# Substitutions in a minibinder against FabR

The target is FabR, an HTH-type transcriptional repressor from Pseudomonadota. Its site is formed mostly by helices, with a broad run of aliphatic and aromatic side chains, several charged residues and a loop that offers backbone hydrogen bonding.

Target sequence: MTKPTPTTDPKDKLTRTERKDITRNSLLQAALALMGEGRSFTSLGIREIAREAGMVPNAFYRHFRNTDELGLELVEEMGIALRRLLREARQTDTANTDIVRRSVQVYRRYVVDNRLLFLFVSSERSGGSRILRMAIRNEVAHFTNEMAQDFRRLGAYKDLSTASLQMVCGLIVTTMLAAAPEILDLPPDQPMLEAEMTENFVKQLQLVLIGASSWKEDPRKA

Starting binder, 64 residues: MEKFDFFEFLKEKSKNLFAGILYIIFFSIAAKLAYDSGAFSDDSKENVKEFLSNYDKFLDVLEK

Computed backbone of the complex, before any changes:
């Protein structure tokens, strides 16, 4: 009986940092569970998340200042998990198939799931409120300018001026937003009509980007 | 210049989940169509292929 028997309770092995990480992860998992019930992340309150995690609301604030900070952590965890999943995936052939049409279908689902928001934006883009028209125009411009910057970072359209690239990106954003009411007017369970609508949107976007590749700058403004 | 990586792009754009996912979809559609239309020089083609391959895998997640 000379063997020492150290106490190796799994809880006794955890450092303070490891216990804090486990508690923080419980809040992340609680938010995911609520979203799995069909809730959007933006509808979640701090009290709901804490209660789902088995905590009092004040315990949330020990880990996150607000739900936006928790949301950013979820995005980081998703990225890590996605990279791990993608390294294990072996479907290279499917990875390059029909990305655009699949993306349009995901966008369609987003529009349907957020029907009231897209109807509001579509209506007020041409509506009677100057304040709302300007606000929507500014958001479109933000998307557009960000997209043009990201095209530069990716190495696209090196021969286009910034203004021309912003014009192209503006057409892309505007075309996708204009598709939203057409998506919402589509009758349910009409896969042939849905496929026709999708092909039309893809062709419109193709035309814009083919045009961009052929665009000739005005020498006097270049 | 730093290589433009899809996962850093995803992290950067996801500060507002709704608007960020919408932006990622719009940009990735545009990037694919730009690639198909010859918008990228030879020195950028491999980077954009990798970007789109990783987006494709992200799209598998979004379709669930």
């Amino acid at each position: 009986m000379t063997k020492p028997t150290p106490t190796t309770d799994p809880k006794d092995k955890l450092t303070r940092t490891e216990r804090k990480d486990i508690t923080r992860n419980s809040l992340l998992q609680a938010a995911l569970a609520l979203m799995g019930e069909g809730r959007s992340f933006t509808s979640l309150g701090i009290r709901e998340i804490a209660r789902e995690a088995g905590m009092v609301p004040n315990a949330f604030y020990r880990h996150f200042r607000n739900t936006d900070e928790l949301g950013l952590e979820l995005v980081e965890e998703m990225g890590i998990a996605l990279r791990r999943l993608l390294r294990e995936a072996r479907q290279t052939d499917t990875a390059n198939t029909d990305i655009v049409r699949r993306s349009v279908q995901v966008y369609r689902r987003y529009v349907v799931d957020n029907r009231l928001l897209f109807l509001f934006v579509s209506s007020e883009r041409s509506g009677g409120s100057r304040i709302l028209r300007m606000a929507i125009r500014n958001e479109v411009a933000h998307f557009t300018n960000e997209m043009a910057q990201d095209f530069r970072r990716l190495g696209a359209y090196k021969d286009l001026s910034t203004a021309s690239l912003q014009m192209v990106c503006g057409l892309i954003v505007t075309t996708m937003l204009a598709a939203a009411p057409e998506i919402l007017d589509l009758p349910p369970d009409q896969p042939m009509l849905e496929a026709e609508m999708t092909e039309n949107f893809v062709k419109q976007l193709q035309l814009v980007l083919i045009g961009a590749s052929s665009w000739k700058e005005d020498p006097r403004k270049a | 210049m730093e290589k433009f990586d899809f996962f850093e792009f995803l992290k950067e754009k996801s500060k507002n989940l709704f608007a960020g996912i919408l932006y990622i979809i719009f940009f990735s559609i545009a990037a694919k169509l730009a690639y198909d239309s010859g918008a990228f020089s030879d020195d950028s083609k491999e980077n954009v292929k990798e970007f789109l391959s990783n987006y494709d895998k992200f799209l598998d997640v979004l379709e669930k």

The binder has three helices. The second supplies most of the hydrophobic interface, while the first and third add packing and salt bridges. All structures and outcomes here are computed predictions, and none is an experimental measurement. Each step is compared with the parent sequence, meaning the best design up to that point.

## 1. Position 64

Glutamine in place of Lys64 leaves predicted affinity about the same. Neither side chain makes a lasting target contact from this terminal position, so its charge seems to matter little. The starting design remains the parent sequence.

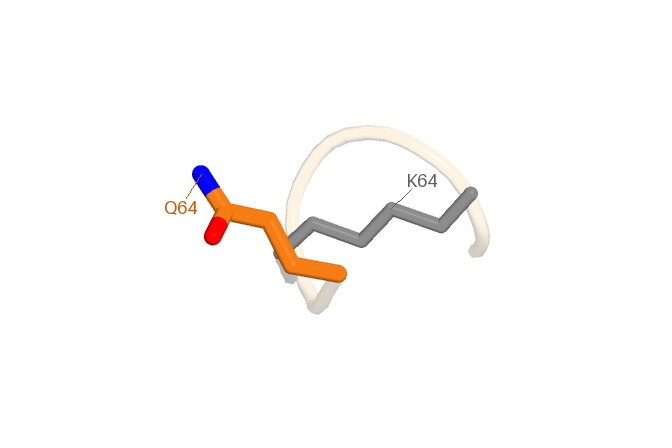
Glutamine in place of Lys64, with the old side chain gray and the new one orange; target residues, blue in close-ups, are too distant to appear here. The close-ups each come from a single predicted structure, whose polar contacts are dashed; the description keeps to bonds found in a majority of the models.

## 2. Position 17

With proline in place of Leu17, predicted affinity increases. The leucine, in the second helix, rests against target Val75, whereas proline has no steady partner. Binder Lys13 also stops packing against target Glu146. These losses do not explain the gain, though proline may favor a useful backbone shape near the start of the helix. The substitution is carried forward.

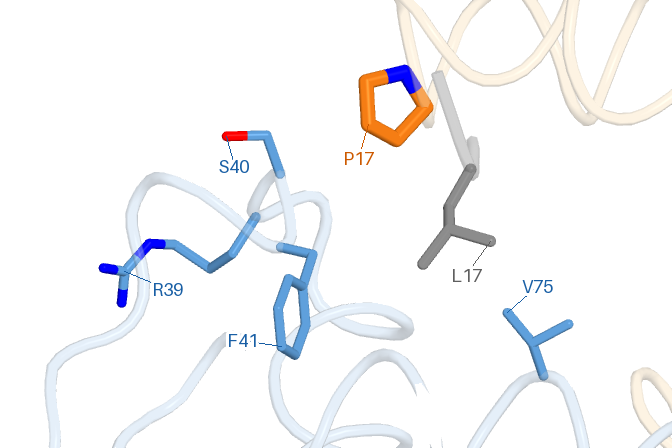
Proline in place of Leu17, with target Arg39, Ser40, Phe41 and Val75.

## 3. Positions 18, 39 and 51

Tryptophan in place of Phe18, leucine in place of Ala39 and histidine in place of Phe51 together give a much poorer predicted binder. Phe18 sits against target Tyr110, Asn114 and Leu117, but the larger tryptophan lies against the acidic Glu76 and Glu139 instead. Leu39 keeps the backbone hydrogen bond to target Tyr157 and adds contact with Ser213. His51 only grazes target Leu154, where phenylalanine packs.

Lost aromatic packing is a plausible cause, although no single substitution can be blamed. The parent sequence stays.

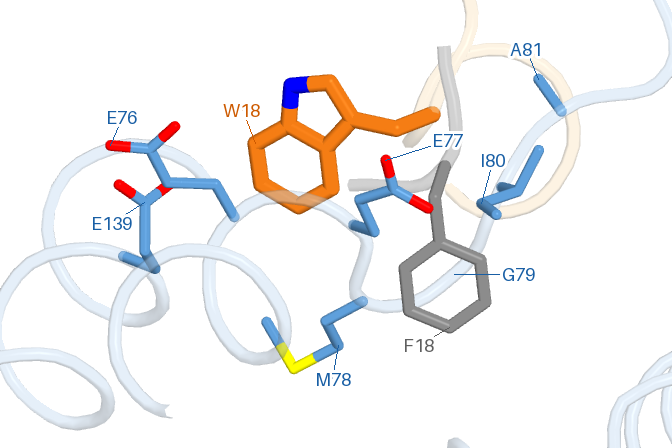
Tryptophan in place of Phe18, with target Glu76 through Ala81 and Glu139.

## 4. Position 33

Predicted affinity is essentially unchanged by isoleucine in place of Leu33. Both isomers meet target Val100, Leu205, Gln206 and Leu209, suggesting that this largely nonpolar patch accepts either branching pattern. The substitution is not adopted at this step.

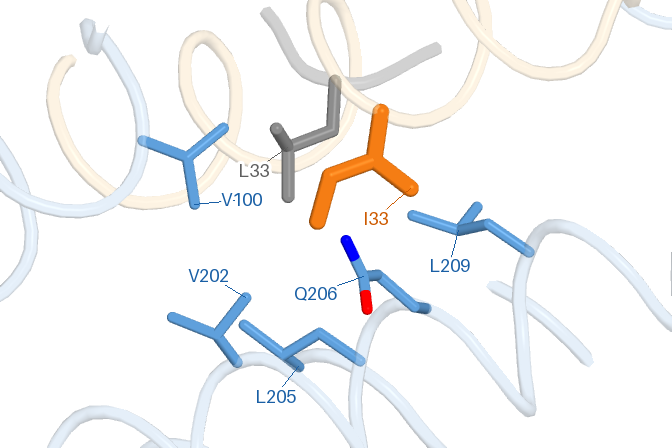
Isoleucine in place of Leu33, with target Val100, Val202, Leu205, Gln206 and Leu209.

## 5. Positions 7, 9 and 31

Tyrosine in place of Phe7, leucine in place of Phe9 and glutamate in place of Ala31 yield a comparable predicted binder. Position 7 has no stable target contact in either design, and position 9 brushes target Asp150 in both. Glu31 reaches target Leu154, which alanine scarcely meets, while binder Lys13 loses its salt bridge to target Asp150. Gains and losses may cancel, and none of the three is kept.

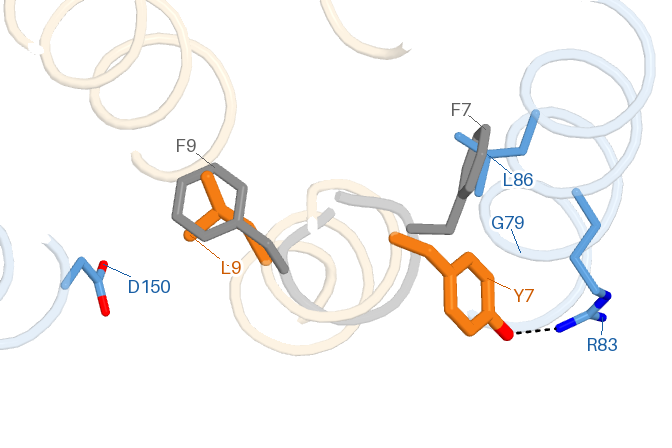
Tyrosine in place of Phe7 and leucine in place of Phe9, with the old binder laid onto the new pose, beside target Gly79, Arg83, Leu86 and Asp150.

## 6. Positions 13, 39 and 54

With leucine in place of Lys13, tryptophan in place of Ala39 and threonine in place of Asn54, predicted affinity decreases sharply. Leucine gives up the lysine's salt bridges to target Glu146 and Asp150. Trp39 retains the backbone bond to target Tyr157 but now packs against target Leu165, Val168, Leu209, Ala212 and Ser213. Position 54 has no steady contact either way.

The missing charge pairs, the added bulk in the loop, or both could be responsible. All three substitutions are discarded.

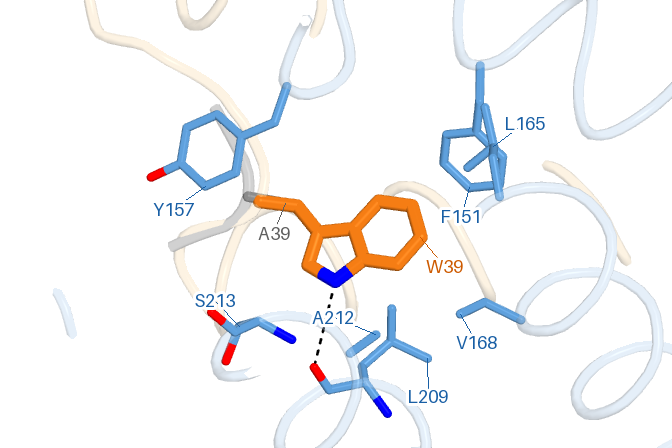
Tryptophan in place of Ala39, with target Phe151, Tyr157, Leu165, Val168, Leu209, Ala212 and Ser213.

## 7. Position 9

Aspartate in place of Phe9 makes a far poorer predicted binder. The phenylalanine only skims target Asp150, and aspartate holds no contact. Elsewhere, binder Glu12 loses its salt bridge to target Arg153, and binder Phe51 and Leu59 lose packing on target Leu154 and Ile99, respectively.

Since leucine is tolerated here in step 5, a nonpolar residue may support the binder's own fold, or a carboxylate may be repelled by target Asp150. Phe9 stays.

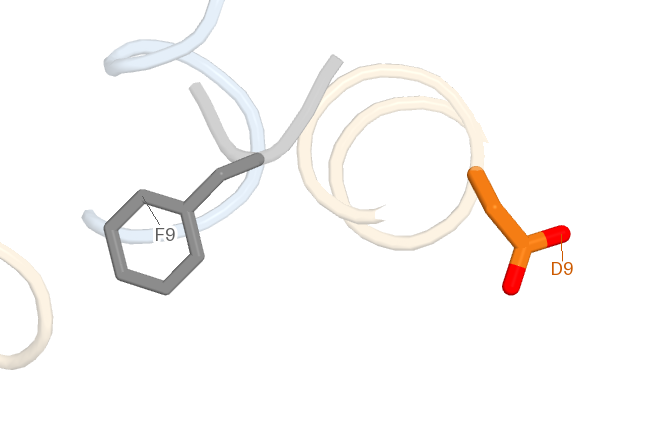
Aspartate in place of Phe9, with the old binder laid onto the new pose and no target residue near enough to draw.

## 8. Position 31

Leucine in place of Ala31 has no clear effect on predicted affinity. It turns glancing contact with target Phe151 and Leu154 into fuller packing, but binder Phe51 comes off that same Leu154. One hydrophobic contact may simply replace another. The parent sequence keeps alanine.

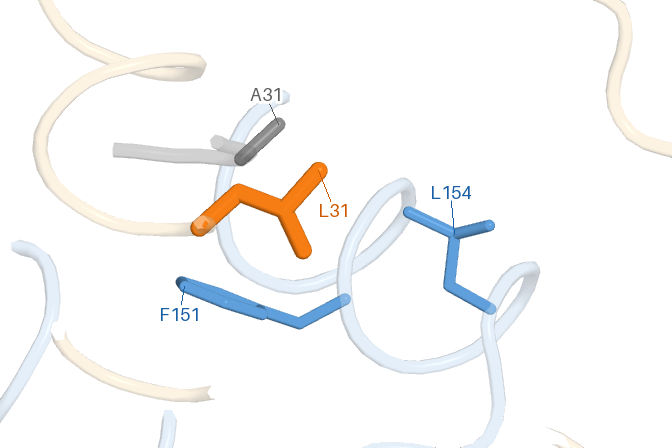
Leucine in place of Ala31, with target Phe151 and Leu154.

## 9. Position 63

Predicted affinity holds level with proline in place of Glu63. Glutamate forms a salt bridge with target Arg102 and a backbone hydrogen bond with target Arg109, and proline makes neither. These contacts appear dispensable, perhaps because binder Asp56 and Asp60 also pair with Arg102. The substitution is not retained.

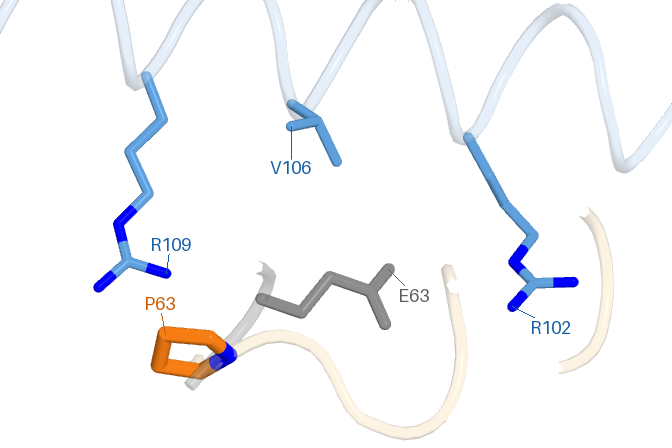
Proline in place of Glu63, with target Arg102, Val106 and Arg109.

## 10. Position 31

Tryptophan in place of Ala31 causes a large decrease in predicted affinity. The indole presses on target Leu154, which alanine only grazes, and distant contacts shift: binder Ile21 leaves target Tyr110 for Leu86, and binder Phe4 loses target Arg153. Given that glutamate and leucine are tolerated, the rigid double ring is probably too large to fit without moving the binder. The parent sequence is unchanged.

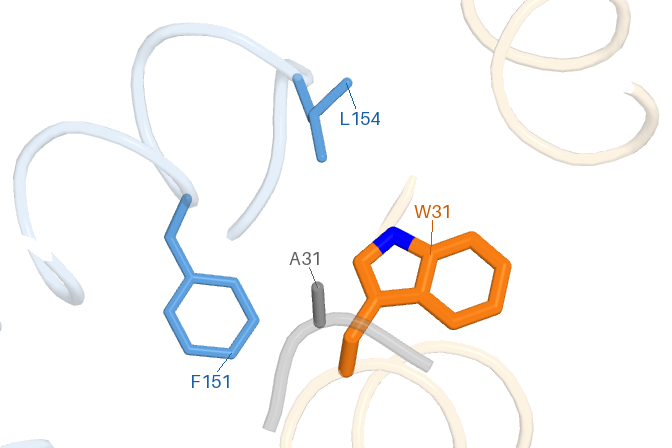
Tryptophan in place of Ala31, with target Phe151 and Leu154.

## 11. Position 54

The design with aspartate in place of Asn54 is a better predicted binder. Neither residue has a persistent target contact from this spot in the third helix, and the only contact gained is binder Lys13 packing against target Glu146. Attraction to nearby target Arg90 is possible, but the contacts do not establish a cause. Asp54 joins the parent sequence.

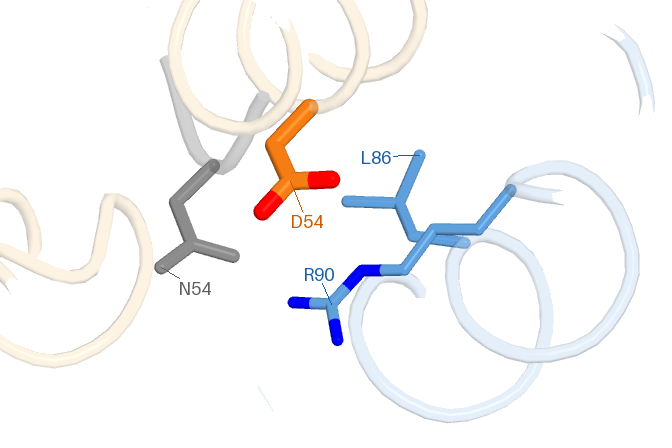
Aspartate in place of Asn54, with target Leu86 and Arg90.

## 12. Positions 14, 30 and 33

With alanine in place of Ser14, glycine in place of Ala30 and isoleucine in place of Leu33, predicted affinity increases. Ala14 settles against target Val75, whereas serine has no steady contact. Gly30 loosens the packing on target Phe151 and Ile172, and Ile33 keeps the leucine's partners. Binder Lys32 also gains contact with target Ile99.

Alanine suits both a helix and a nonpolar neighbor, and glycine might let the second helix seat differently. Ile33 alone is neutral in step 4, but the contributions here cannot be separated. All three are carried forward.

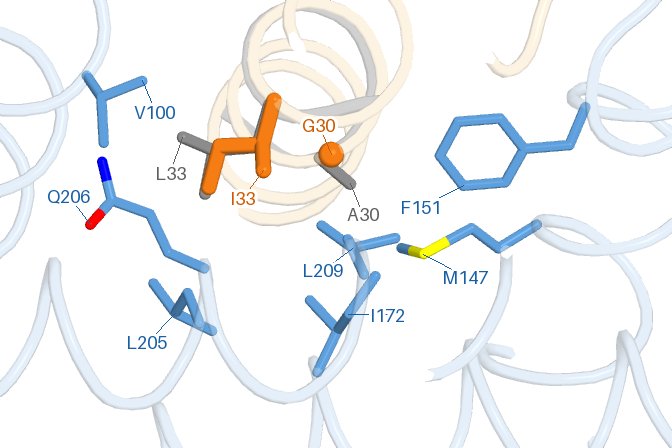
Isoleucine in place of Leu33 and glycine in place of Ala30, with target Val100, Met147, Phe151, Ile172, Leu205, Gln206 and Leu209.

## 13. Position 31

Valine in place of Ala31 produces a similar predicted binder. Like leucine, it packs more fully than alanine against target Phe151 and Leu154, again without evident benefit. Alanine remains.

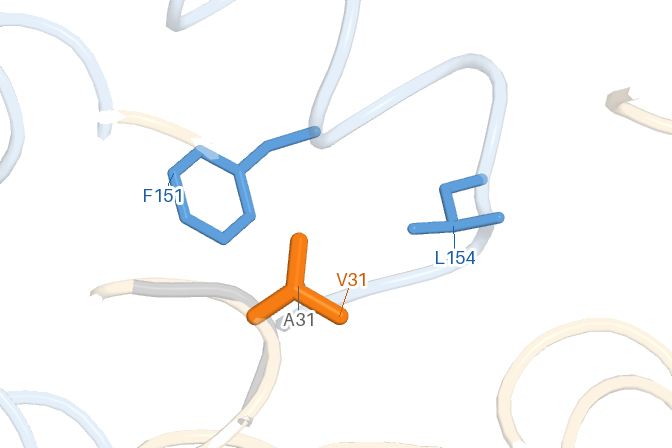
Valine in place of Ala31, with target Phe151 and Leu154.

## 14. Position 14

With leucine in place of Ala14, predicted affinity hardly moves. The longer side chain only brushes target Val75, where alanine packs, so extra length seems to offer nothing. The parent sequence stands.

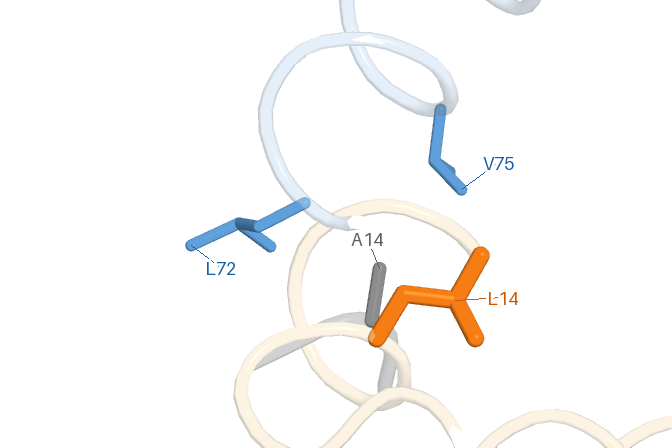
Leucine in place of Ala14, with target Leu72 and Val75.

## 15. Position 58

Tyrosine in place of Phe58 gives neither a better nor a poorer predicted binder. Light contact with target Leu82 becomes firmer, and binder Asp54 forms a salt bridge with target Arg90. These additions bring no clear advantage, and phenylalanine is kept.

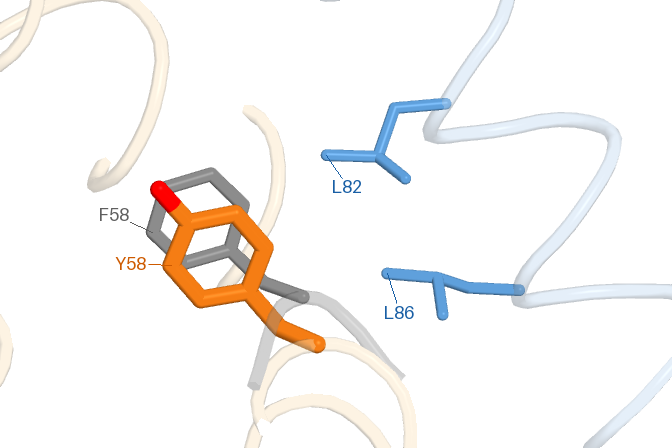
Tyrosine in place of Phe58, with target Leu82 and Leu86.

## 16. Position 37

Alanine in place of Ser37 leaves predicted affinity much as it is. Serine lies loosely against target Tyr157, Leu209, Ile210 and Ser213, while alanine packs against Ile210 and bonds to Ser213 through its backbone. The binder's hydroxyl therefore seems unnecessary. The substitution is not carried forward.

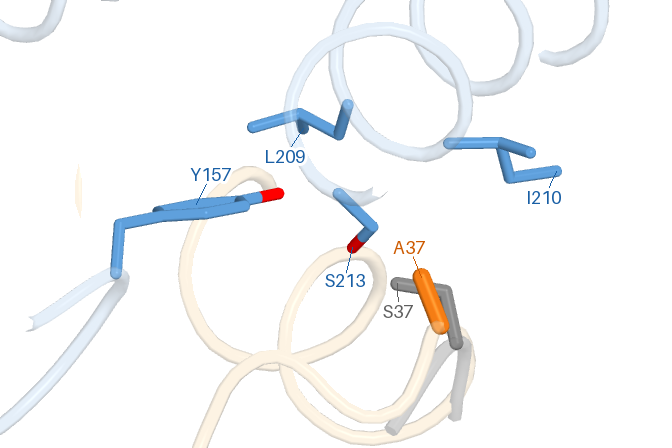
Alanine in place of Ser37, with target Tyr157, Leu209, Ile210 and Ser213.

## The resulting design

The best design is that of step 12, a far better predicted binder than the start, with a confidently modelled interface. It carries Ala14, Pro17, Gly30, Ile33 and Asp54.

Final sequence: MEKFDFFEFLKEKAKNPFAGILYIIFFSIGAKIAYDSGAFSDDSKENVKEFLSDYDKFLDVLEK

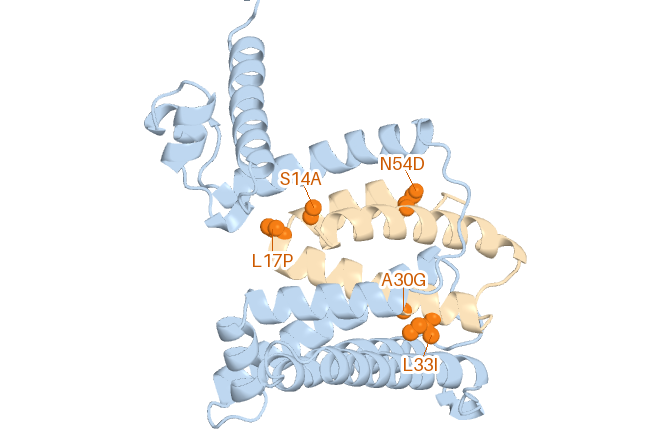
The final complex, with the target pale blue, the binder pale orange and side chains that differ from the start as orange spheres.

## What FabR wants from a binder

The predictions favor a hydrophobic central helix. Binder Phe18, Leu22 and Phe26 cover the region of target Tyr107, Tyr110 and Phe143. Binder Tyr23 and Phe27 meet target Met147 and Asp150, and either leucine or isoleucine at position 33 fits against target Val100 and Leu209. Much of this core is never varied, so its importance is inferred from contacts.

Around it, the favored design pairs binder Lys13 with target Glu146 and Asp150, and binder Asp56 and Asp60 with target Arg102. A small residue at binder position 39 bonds through its backbone to target Tyr157. Proline at 17 and aspartate at 54 each help without a steady contact of their own, while Ala14, Gly30 and Ile33 help as a group.

The predictions disfavor aspartate at binder position 9 and tryptophan at 31, where small and medium side chains perform alike. Bulkier residues at 18 and 39, histidine at 51 and removal of Lys13 also warrant caution, though they appear only in combinations. Added contact alone does not reliably raise predicted affinity for this site.